The target is a transcriptional regulator with an XRE-family helix-turn-helix domain from Amycolatopsis, possibly one domain of a longer protein: MHEATPELGAALRAARKNAHWGVRELARRVGVHPAVISSWELGHRTPKPLDVAGILGALGVVGEQRQWILRMALTADLDRSLPGG

The starting binder is an antibody Fv: VH: EVQLQESGPSLVKPSQTLSLTCSVTGDSITNFPRSWIRKFPGNKLEYMGYISASGSTIYHPSLKSRISITRDTSKNQYYLQLNSVTTEDTATYYCARPPYYYWGQGTSVTVSS VL: DIVLTQSPATLSVTPGDSVSLSCRASQSVKNILHWYQQKSHESPRLLIKYDSTLESGIPSRFSGSGSGTDFTLSINSVETEDFGMYFCQQSRPRLATFGGGTKLEIK

The two are predicted to dock like this:
């Protein structure tokens, strides 16, 4: 659902802050412009599941938290990808 | 082991503010959203709202004029304030970790004169 | 709000019976429907998450199935410890809702 995008962004931002990483450091690690990280975290854009997996790997997010965030990403991607809306 | 424990008064007078604390151990409260849920007499459950992992809040529309959810990350605690209570706010209050909930043990609150 | 309607409100059975509890949603909650058990004076206990995934530590006699708006919790061969309230919950981000519950009681 598109309504999942702000919650996904909030979870990614919290994970980054808990790991004590800056936006620029994370952007370099995952290979995107820092503005893209900020846009994902604020819910202005929805990251693809592979982008989310890369972020979580870089930040060391494992276990139930990783599963929860990935499920949000997969749900958001499936809704965006479905024909007719 | 993650554990959530509610604390606060068991009796509150009408028109006062109900204030509850959820103490969390075994997990940082910034890893997940943190919710408040209540169960009325008659076993109906009501989702009240949450504070997101990043600290923003979402409240049920029926409560948003009276509810505040806050947190203190240094104490690993989060809080419920419900203003202007009436007897209809009598319930067991739970703190819980969404999206599928792991629940505290609950605290019974009676609103009575 | 997404309304979750549980039926029946009360289900009376003998230990050993197999039963099905229904949860119907006013709009699709596929992949975000969860089931809980609550016994008297206890906190809700997660049984099934994400429509059909059995929570760790929950007996295999519990199972969940569903098709987006119509969901079923099945208990194969009810045991005496299974009596209590059962709730469905949808976890759409920002505003979760609960069903009204089904009471499973001894006949």
């Amino acid at each position: 659902m598109h309504e999942a995008t702000p919650e996904l962004g909030a979870a990614l931002r919290a994970a980054r802050k808990n790991a004590h990483w800056g936006v620029r450091e994370l952007a370099r690690r995952v290979g995107v412009h820092p503005a893209v990280i900020s846009s994902w975290e604020l819910g202005h854009r929805t990251p693809k599941p592979l982008d989310v997996a890369g972020i979580l790997g870089a930040l060391g997010v494992v276990g139930e938290q990783r599963q929860w965030i990935l499920r949000m990403a997969l749900t958001a991607d499936l809704d965006r990808s479905l024909p007719g809306g | 082991e993650v554990q959530l424990q509610e604390s606060g008064p068991s009796l509150v007078k009408p028109s006062q503010t109900l204030s509850l604390t959820c103490s969390v151990t075994g997990d940082s409260i910034t890893n997940f959203p943190r919710s408040w849920i209540r169960k009325f007499p008659g076993n109906k459950l009501e989702y009240m709202g949450y504070i997101s992992a990043s600290g923003s809040t979402i409240y049920h529309p029926s409560l948003k004029s009276r509810i505040s959810i806050t947190r203190d990350t240094s104490k690993n605690q989060y809080y419920l304030q419900l203003n202007s209570v009436t007897t209809e706010d009598t319930a067991t209050y739970y703190c819980a970790r969404p999206p599928y909930y792991y629940w505290g043990q609950g605290t019974s609150v009676t609103v009575s004169s | 709000d997404i309304v979750l309607t549980q039926s029946p409100a009360t289900l009376s059975v003998t230990p050993g019976d197999s039963v099905s509890l229904s949860c119907r949603a006013s709009q699709s909650v596929k992949n975000i429907l969860h089931w809980y058990q609550q016994k008297s004076h206890e906190s809700p206990r997660l049984l099934i998450k994400y429509d059909s995934t059995l929570e760790s530590g929950i007996p295999s006699r519990f199972s969940g199935s569903g098709s987006g708006t119509d969901f079923t919790l099945s208990i194969n061969s009810v045991e005496t410890e299974d009596f209590g309230m059962y709730f469905c919950q949808q976890s759409r981000p920002r505003l979760a809702t609960f069903g009204g519950g089904t009471k499973l009681e001894i006949k």

Binder residues carry the prefix H: (heavy chain) or L: (light chain) and are numbered sequentially along each chain; unprefixed residues are the target's. All structures and binding effects described here are predicted by computation, and none is measured.

The site is largely helical. CDR-H2 lies against Glu7 and Ala10, CDR-H1 reaches Asn18, and CDR-H1 and CDR-H3 together cover Glu64, Gln65 and Trp68. The light chain meets Arg71 and the target's N-terminal segment. Each mutant is made from the running best, initially this Fv.

## Mutant 1: H:S52N

H:Ser52, in CDR-H2, only grazes Glu7 and Ala10. There is reason to expect that H:S52N makes binding stronger, and the mutant becomes the running best. The asparagine likewise only grazes them, and L:Arg92 loses its contact with Met1. An amide could reach further toward Glu7 than a hydroxyl, but these contacts do not explain the gain.

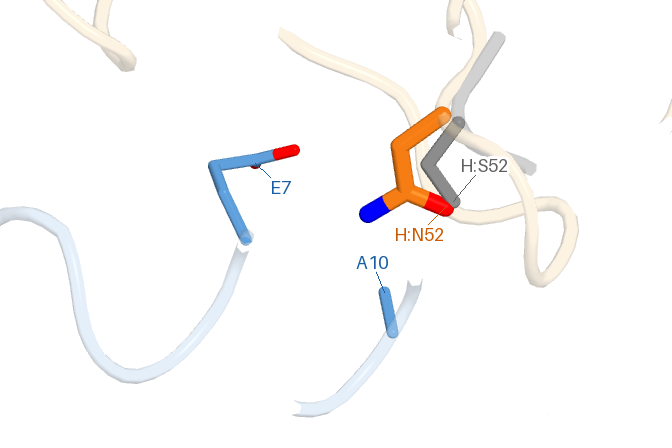
H:S52N beside Glu7 and Ala10, with the old side chain gray, the new one orange and target residues blue. These views use one predicted model apiece and draw its polar contacts as dashes; only those that persist from model to model count as bonds in the text.

## Mutant 2: H:A53V and H:R97N

H:Ala53, in CDR-H2, lightly touches Ala10, Ala11 and Ala14, while H:Arg97, in CDR-H3, forms a salt bridge with Glu64. The double mutant is predicted to bind less strongly than the running best. Valine packs against Ala10 and Trp68, but H:Ser54 loses Ala10, and H:Asn97 makes no lasting contact. Either crowding or the missing salt bridge could be responsible.

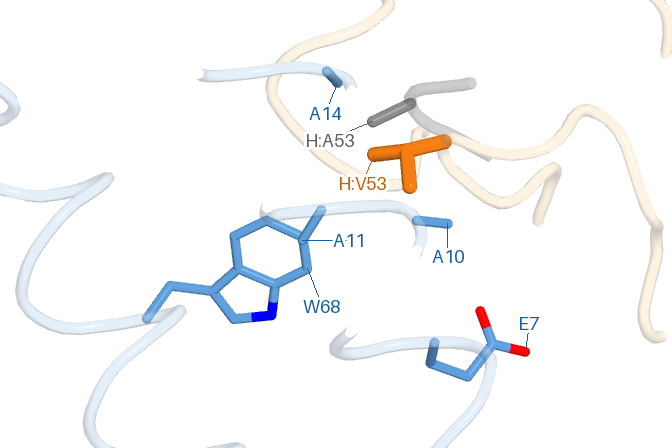
H:A53V with Ala10, Ala11, Ala14 and Trp68.

## Mutant 3: H:N31R

In CDR-H1, H:Asn31 hydrogen-bonds to Asn18 and rests against Gln65. H:N31R likely makes the binder neither tighter nor looser, so the running best stands. Arginine gives up Asn18 but keeps the packing on Gln65, with a backbone hydrogen bond to it. The bond to Asn18 from this position seems dispensable.

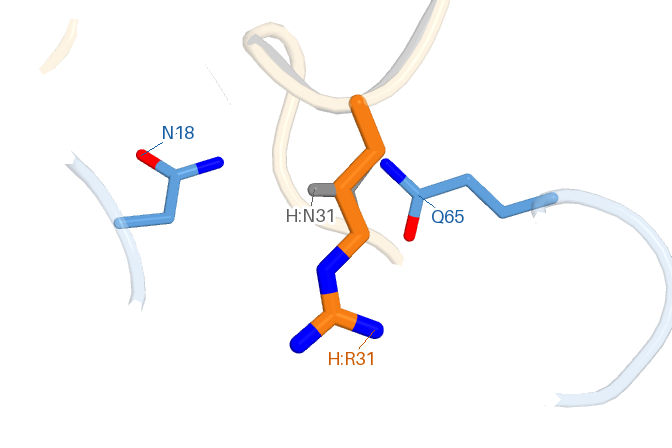
H:N31R with Asn18 and Gln65.

## Mutant 4: H:S54R

H:Ser54, in CDR-H2, sits against Ala10. In the model, H:S54R makes the antibody bind worse, and it is dropped. Arginine retains Ala10 and hydrogen-bonds to the backbone of Glu41, while H:Asn52 settles against Glu7. The cost of immobilizing a long, charged side chain may outweigh these added contacts.

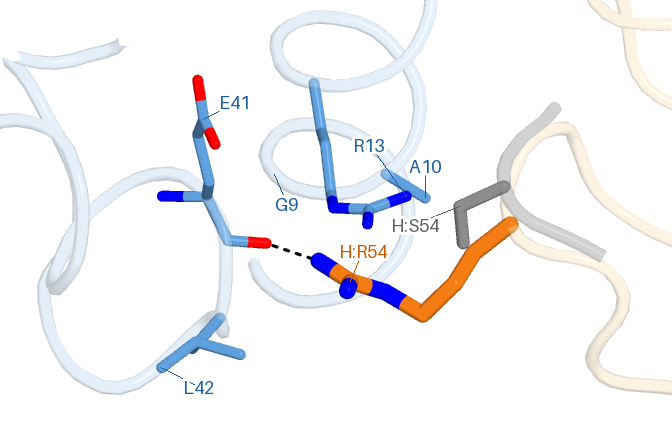
H:S54R with Ala10, Arg13 and Glu41.

## Mutant 5: H:A53I and H:S54N

These changes replace H:Ala53, which brushes the three target alanines, and H:Ser54, which packs against Ala10. Together they produce much looser predicted binding, and neither is kept. Isoleucine presses on Ala10, Ala11 and Trp68, but H:Asn54 scarcely reaches Ala10. H:Tyr50 stops packing against Glu7 and L:Pro93 against Ala4, suggesting that the added bulk unseats neighboring parts of the interface.

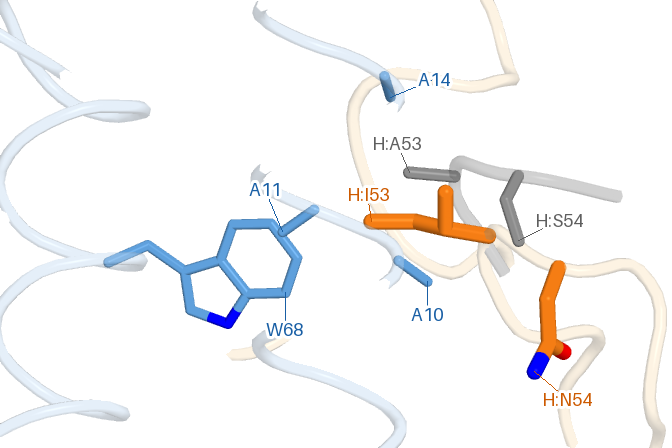
H:A53I and H:S54N with Ala10, Ala11, Ala14 and Trp68.

## Mutant 6: H:R97N

Here H:Arg97, the salt-bridge partner of Glu64, is changed alone. H:R97N is expected to leave binding about as strong as before, and is not adopted. Asparagine has no stable target contact, so the salt bridge apparently contributes little, as is common where water competes for the charges. This points to valine as the likelier liability in mutant 2.

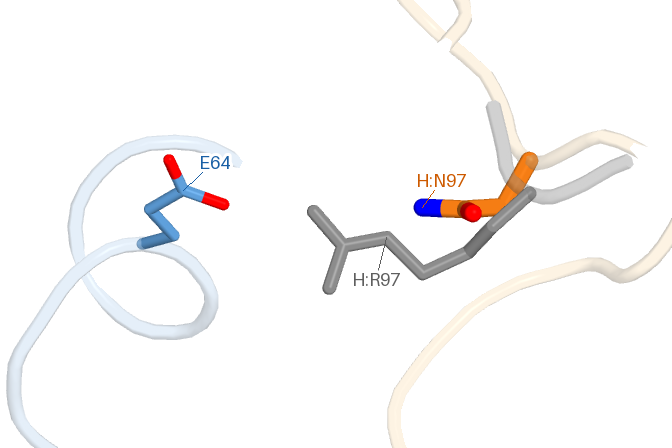
H:R97N beside Glu64.

## Mutant 7: H:F32P

H:Phe32, in CDR-H1, packs against Glu64, Gln65 and Trp68. The H:F32P variant is computed to bind far less strongly than the running best and is discarded. No reliable bound arrangement emerges, so new contacts cannot be described. Proline removes a broad aromatic surface and constrains the backbone, either of which could undermine this patch.

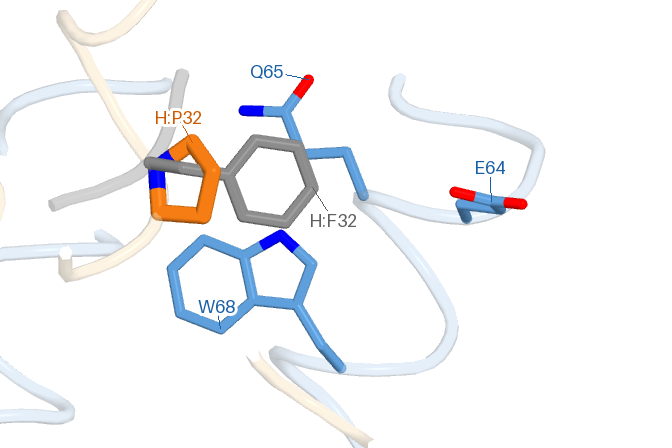
H:F32P with Glu64, Gln65 and Trp68.

## Mutant 8: H:N31Q and H:A53Y

H:Asn31 contacts Asn18 and Gln65, and H:Ala53 skims Ala10, Ala11 and Ala14. The two changes likely make a looser binder and are not retained. Glutamine keeps only Gln65. Tyrosine covers all three alanines and Met72 and hydrogen-bonds to Trp68; H:Pro98 also gains Trp68, and L:Arg92 pairs with Asp79. Yet H:Ser54 again loses Ala10. Since position 31 tolerates arginine, the bulky tyrosine is the stronger suspect, though it is not tested alone.

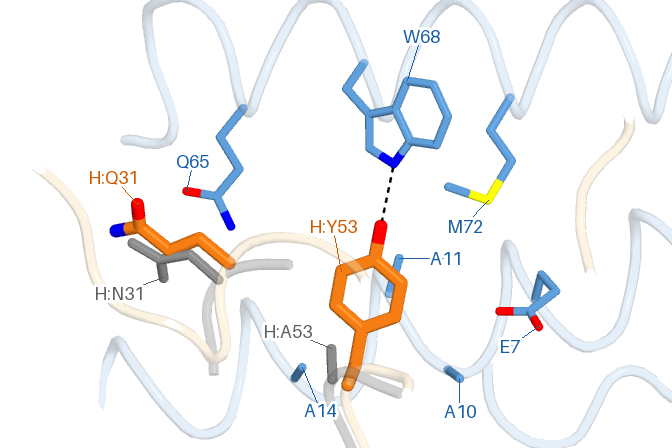
H:N31Q and H:A53Y with Ala10, Ala11, Ala14, Gln65, Trp68 and Met72.

## Mutant 9: H:F32L and H:Y50F

H:Phe32 lies against Glu64, Gln65 and Trp68, and H:Tyr50, in CDR-H2, both packs against Glu7 and hydrogen-bonds to it. The pair is predicted to make the antibody bind far worse, and is rejected. The complex cannot be modelled with confidence. Leucine lacks the flat ring and phenylalanine the hydrogen-bonding hydroxyl, but the two effects cannot be separated.

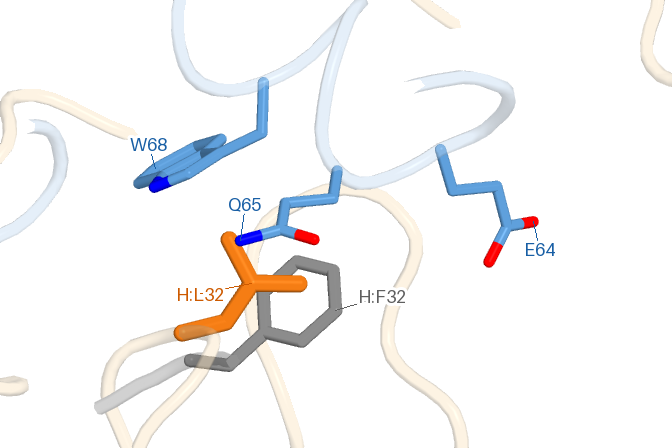
H:F32L with Glu64, Gln65 and Trp68.

## Mutant 10: H:N52Y and L:R92N

H:Asn52 lies at the margin of Glu7 and Ala10, while L:Arg92, in CDR-L3, packs against Glu3 and forms a salt bridge with it. These changes produce much looser computed binding, leaving the running best as it is. The binder's placement becomes uncertain. Tyrosine may be too large for the space beside Glu7, and the lost charge pair may also matter.

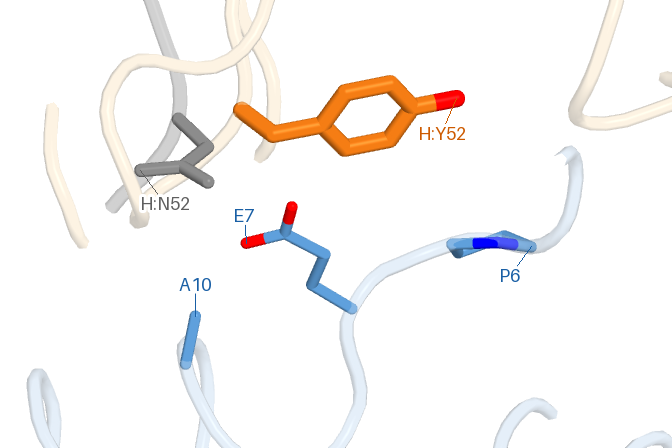
H:N52Y with Pro6, Glu7 and Ala10.

## Mutant 11: H:A53P and H:S54A

H:Ala53 has only glancing contact with the target alanines, and H:Ser54 rests on Ala10. There is reason to expect that the two changes strengthen binding, and both enter the running best. Proline packs against Ala11 and alanine against Ala10, while L:Arg94 gains packing and a salt bridge with Glu7. Compact nonpolar residues plausibly suit this methyl-lined helix face, and proline may steady the loop, although the credit belongs to the pair.

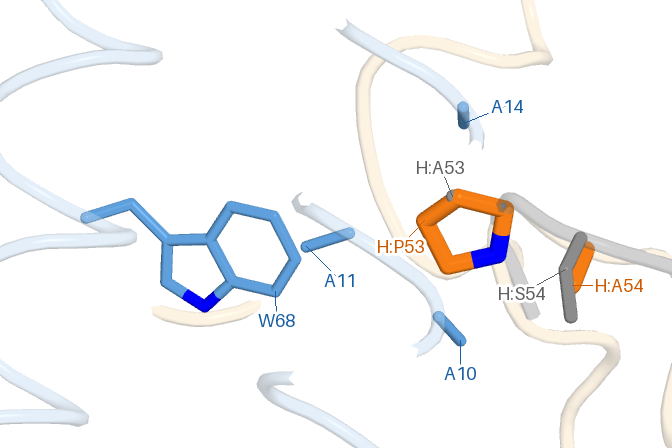
H:A53P and H:S54A with Ala10, Ala11, Ala14 and Trp68.

## Mutant 12: H:P53L and H:P99V

H:Pro53 now packs against Ala11, and H:Pro99, in CDR-H3, against Trp68. This mutant is predicted to bind less strongly than the running best, so both prolines stay. Leucine spreads over the three alanines and Trp68, whereas valine holds no contact. H:Ala54 loses Ala10 and L:Arg94 loses Glu7. Crowding at position 53 and lost packing at position 99 are both plausible causes.

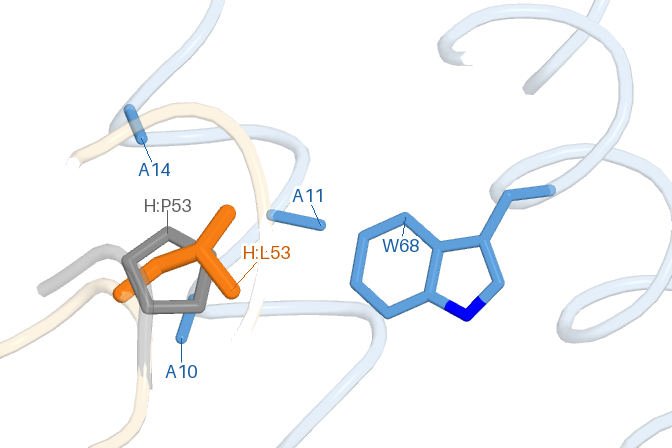
H:P53L with Ala10, Ala11, Ala14 and Trp68.

## Mutant 13: H:T30I and H:P53I

H:Thr30, in CDR-H1, hydrogen-bonds to Asn18, and H:Pro53 sits on Ala11. The two isoleucines likely make a far looser binder and are set aside. H:Ile30, unable to hydrogen-bond through its side chain, just brushes Ala14 and Asn18, while H:Ile53 contacts Ala11 and Trp68. H:Tyr50 loses its packing on Glu7, H:Asn52 the hydrogen bond it makes to Glu7 in the running best, and H:Ala54 its contact with Ala10. As in mutant 5, isoleucine at position 53 may displace the loop.

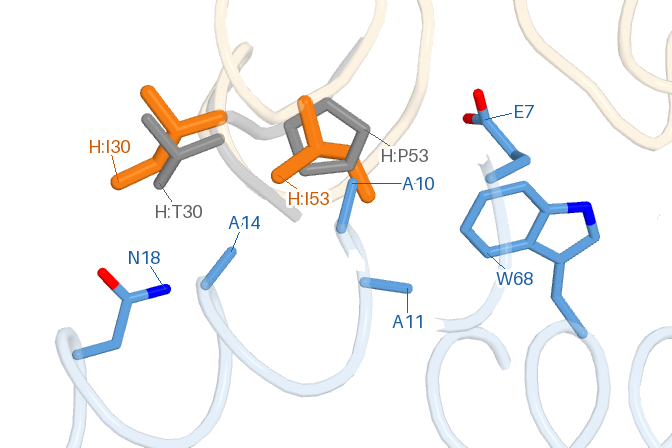
H:T30I and H:P53I with Glu7, Ala10, Ala11, Ala14, Asn18 and Trp68.

## Mutant 14: H:N52K

H:Asn52 donates a hydrogen bond to Glu7. H:N52K is computed to make the antibody bind far worse, and asparagine is retained. No dependable model of the complex results. Although lysine complements the charge of Glu7, the position probably has room only for a short side chain, which would also fit the result with tyrosine.

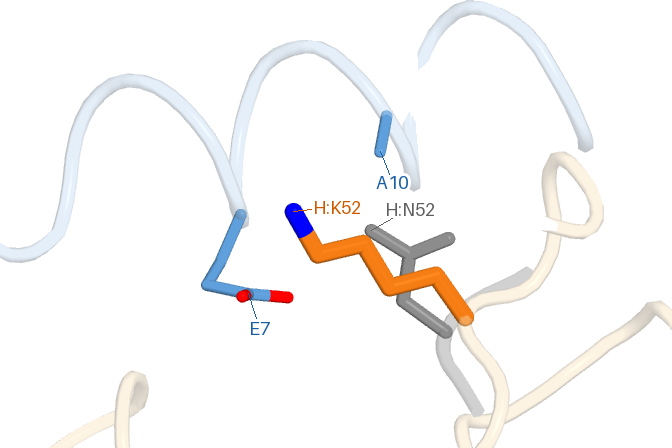
H:N52K with Glu7 and Ala10.

## Mutant 15: L:I32Q and L:P93Q

L:Ile32, in CDR-L1, has no persistent target contact, and L:Pro93, in CDR-L3, packs against Ala4 and Glu7. Compared with the running best, these changes produce tighter predicted binding, and both are kept. L:Gln32 only grazes Arg71 and Thr75, and L:Gln93 only Glu3. However, L:Lys30 and L:Arg92 gain salt bridges with Asp79, and L:Arg94 a backbone hydrogen bond with Glu3. The benefit seems indirect, perhaps arising as the light-chain loops resettle, and cannot be assigned to either change.

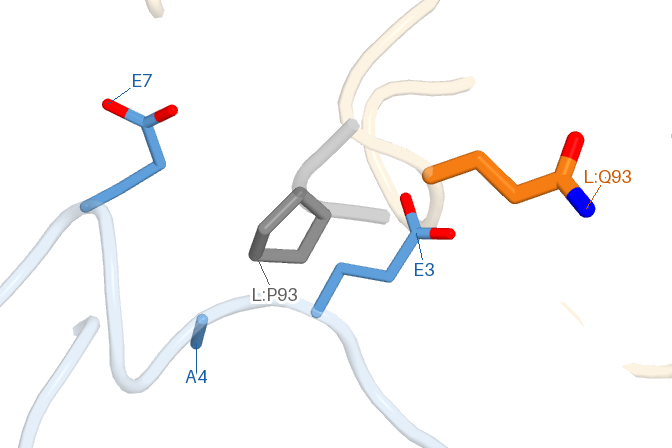
L:P93Q with Glu3, Ala4 and Glu7.

## The final design and what the target favors

The best design overall is mutant 15, which carries H:S52N, H:A53P, H:S54A, L:I32Q and L:P93Q: VH: EVQLQESGPSLVKPSQTLSLTCSVTGDSITNFPRSWIRKFPGNKLEYMGYINPAGSTIYHPSLKSRISITRDTSKNQYYLQLNSVTTEDTATYYCARPPYYYWGQGTSVTVSS VL: DIVLTQSPATLSVTPGDSVSLSCRASQSVKNQLHWYQQKSHESPRLLIKYDSTLESGIPSRFSGSGSGTDFTLSINSVETEDFGMYFCQQSRQRLATFGGGTKLEIK

Its interface is modelled confidently, and it is predicted to bind far better than the starting Fv.

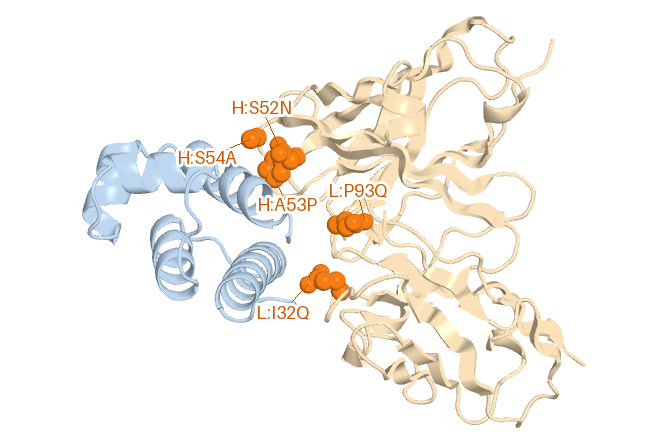
The final complex, with the target pale blue, the binder pale orange and the side chains that differ from the start as orange spheres.

The predictions favor keeping the aromatic H:Phe32 against Glu64, Gln65 and Trp68, with H:Pro33 and H:Pro99 also packed on the tryptophan. At Glu7 they favor hydrogen-bond donors that fit, namely H:Tyr50 and the short H:Asn52. Ala10 and Ala11 are best met by compact nonpolar residues, H:Ala54 and H:Pro53. Around this core, the favored design keeps the hydrogen bond from H:Thr30 to Asn18, and its basic light-chain residues meet acidic ones: L:Lys30 and L:Arg92 at Asp79, and L:Arg94 at Glu3. Heavy-chain positions 31 and 97 appear more forgiving, since each tolerates a change that removes a polar contact.

The predictions argue against replacing H:Phe32, against long or large residues at heavy-chain positions 52 and 54, and against branched or aromatic ones at position 53. Every mutant with such a residue at 53 reaches Trp68, yet loosens the contact between position 54 and Ala10 and is predicted to bind worse. On this helix face, a close fit of the whole loop appears to matter more than extra contacts from one side chain.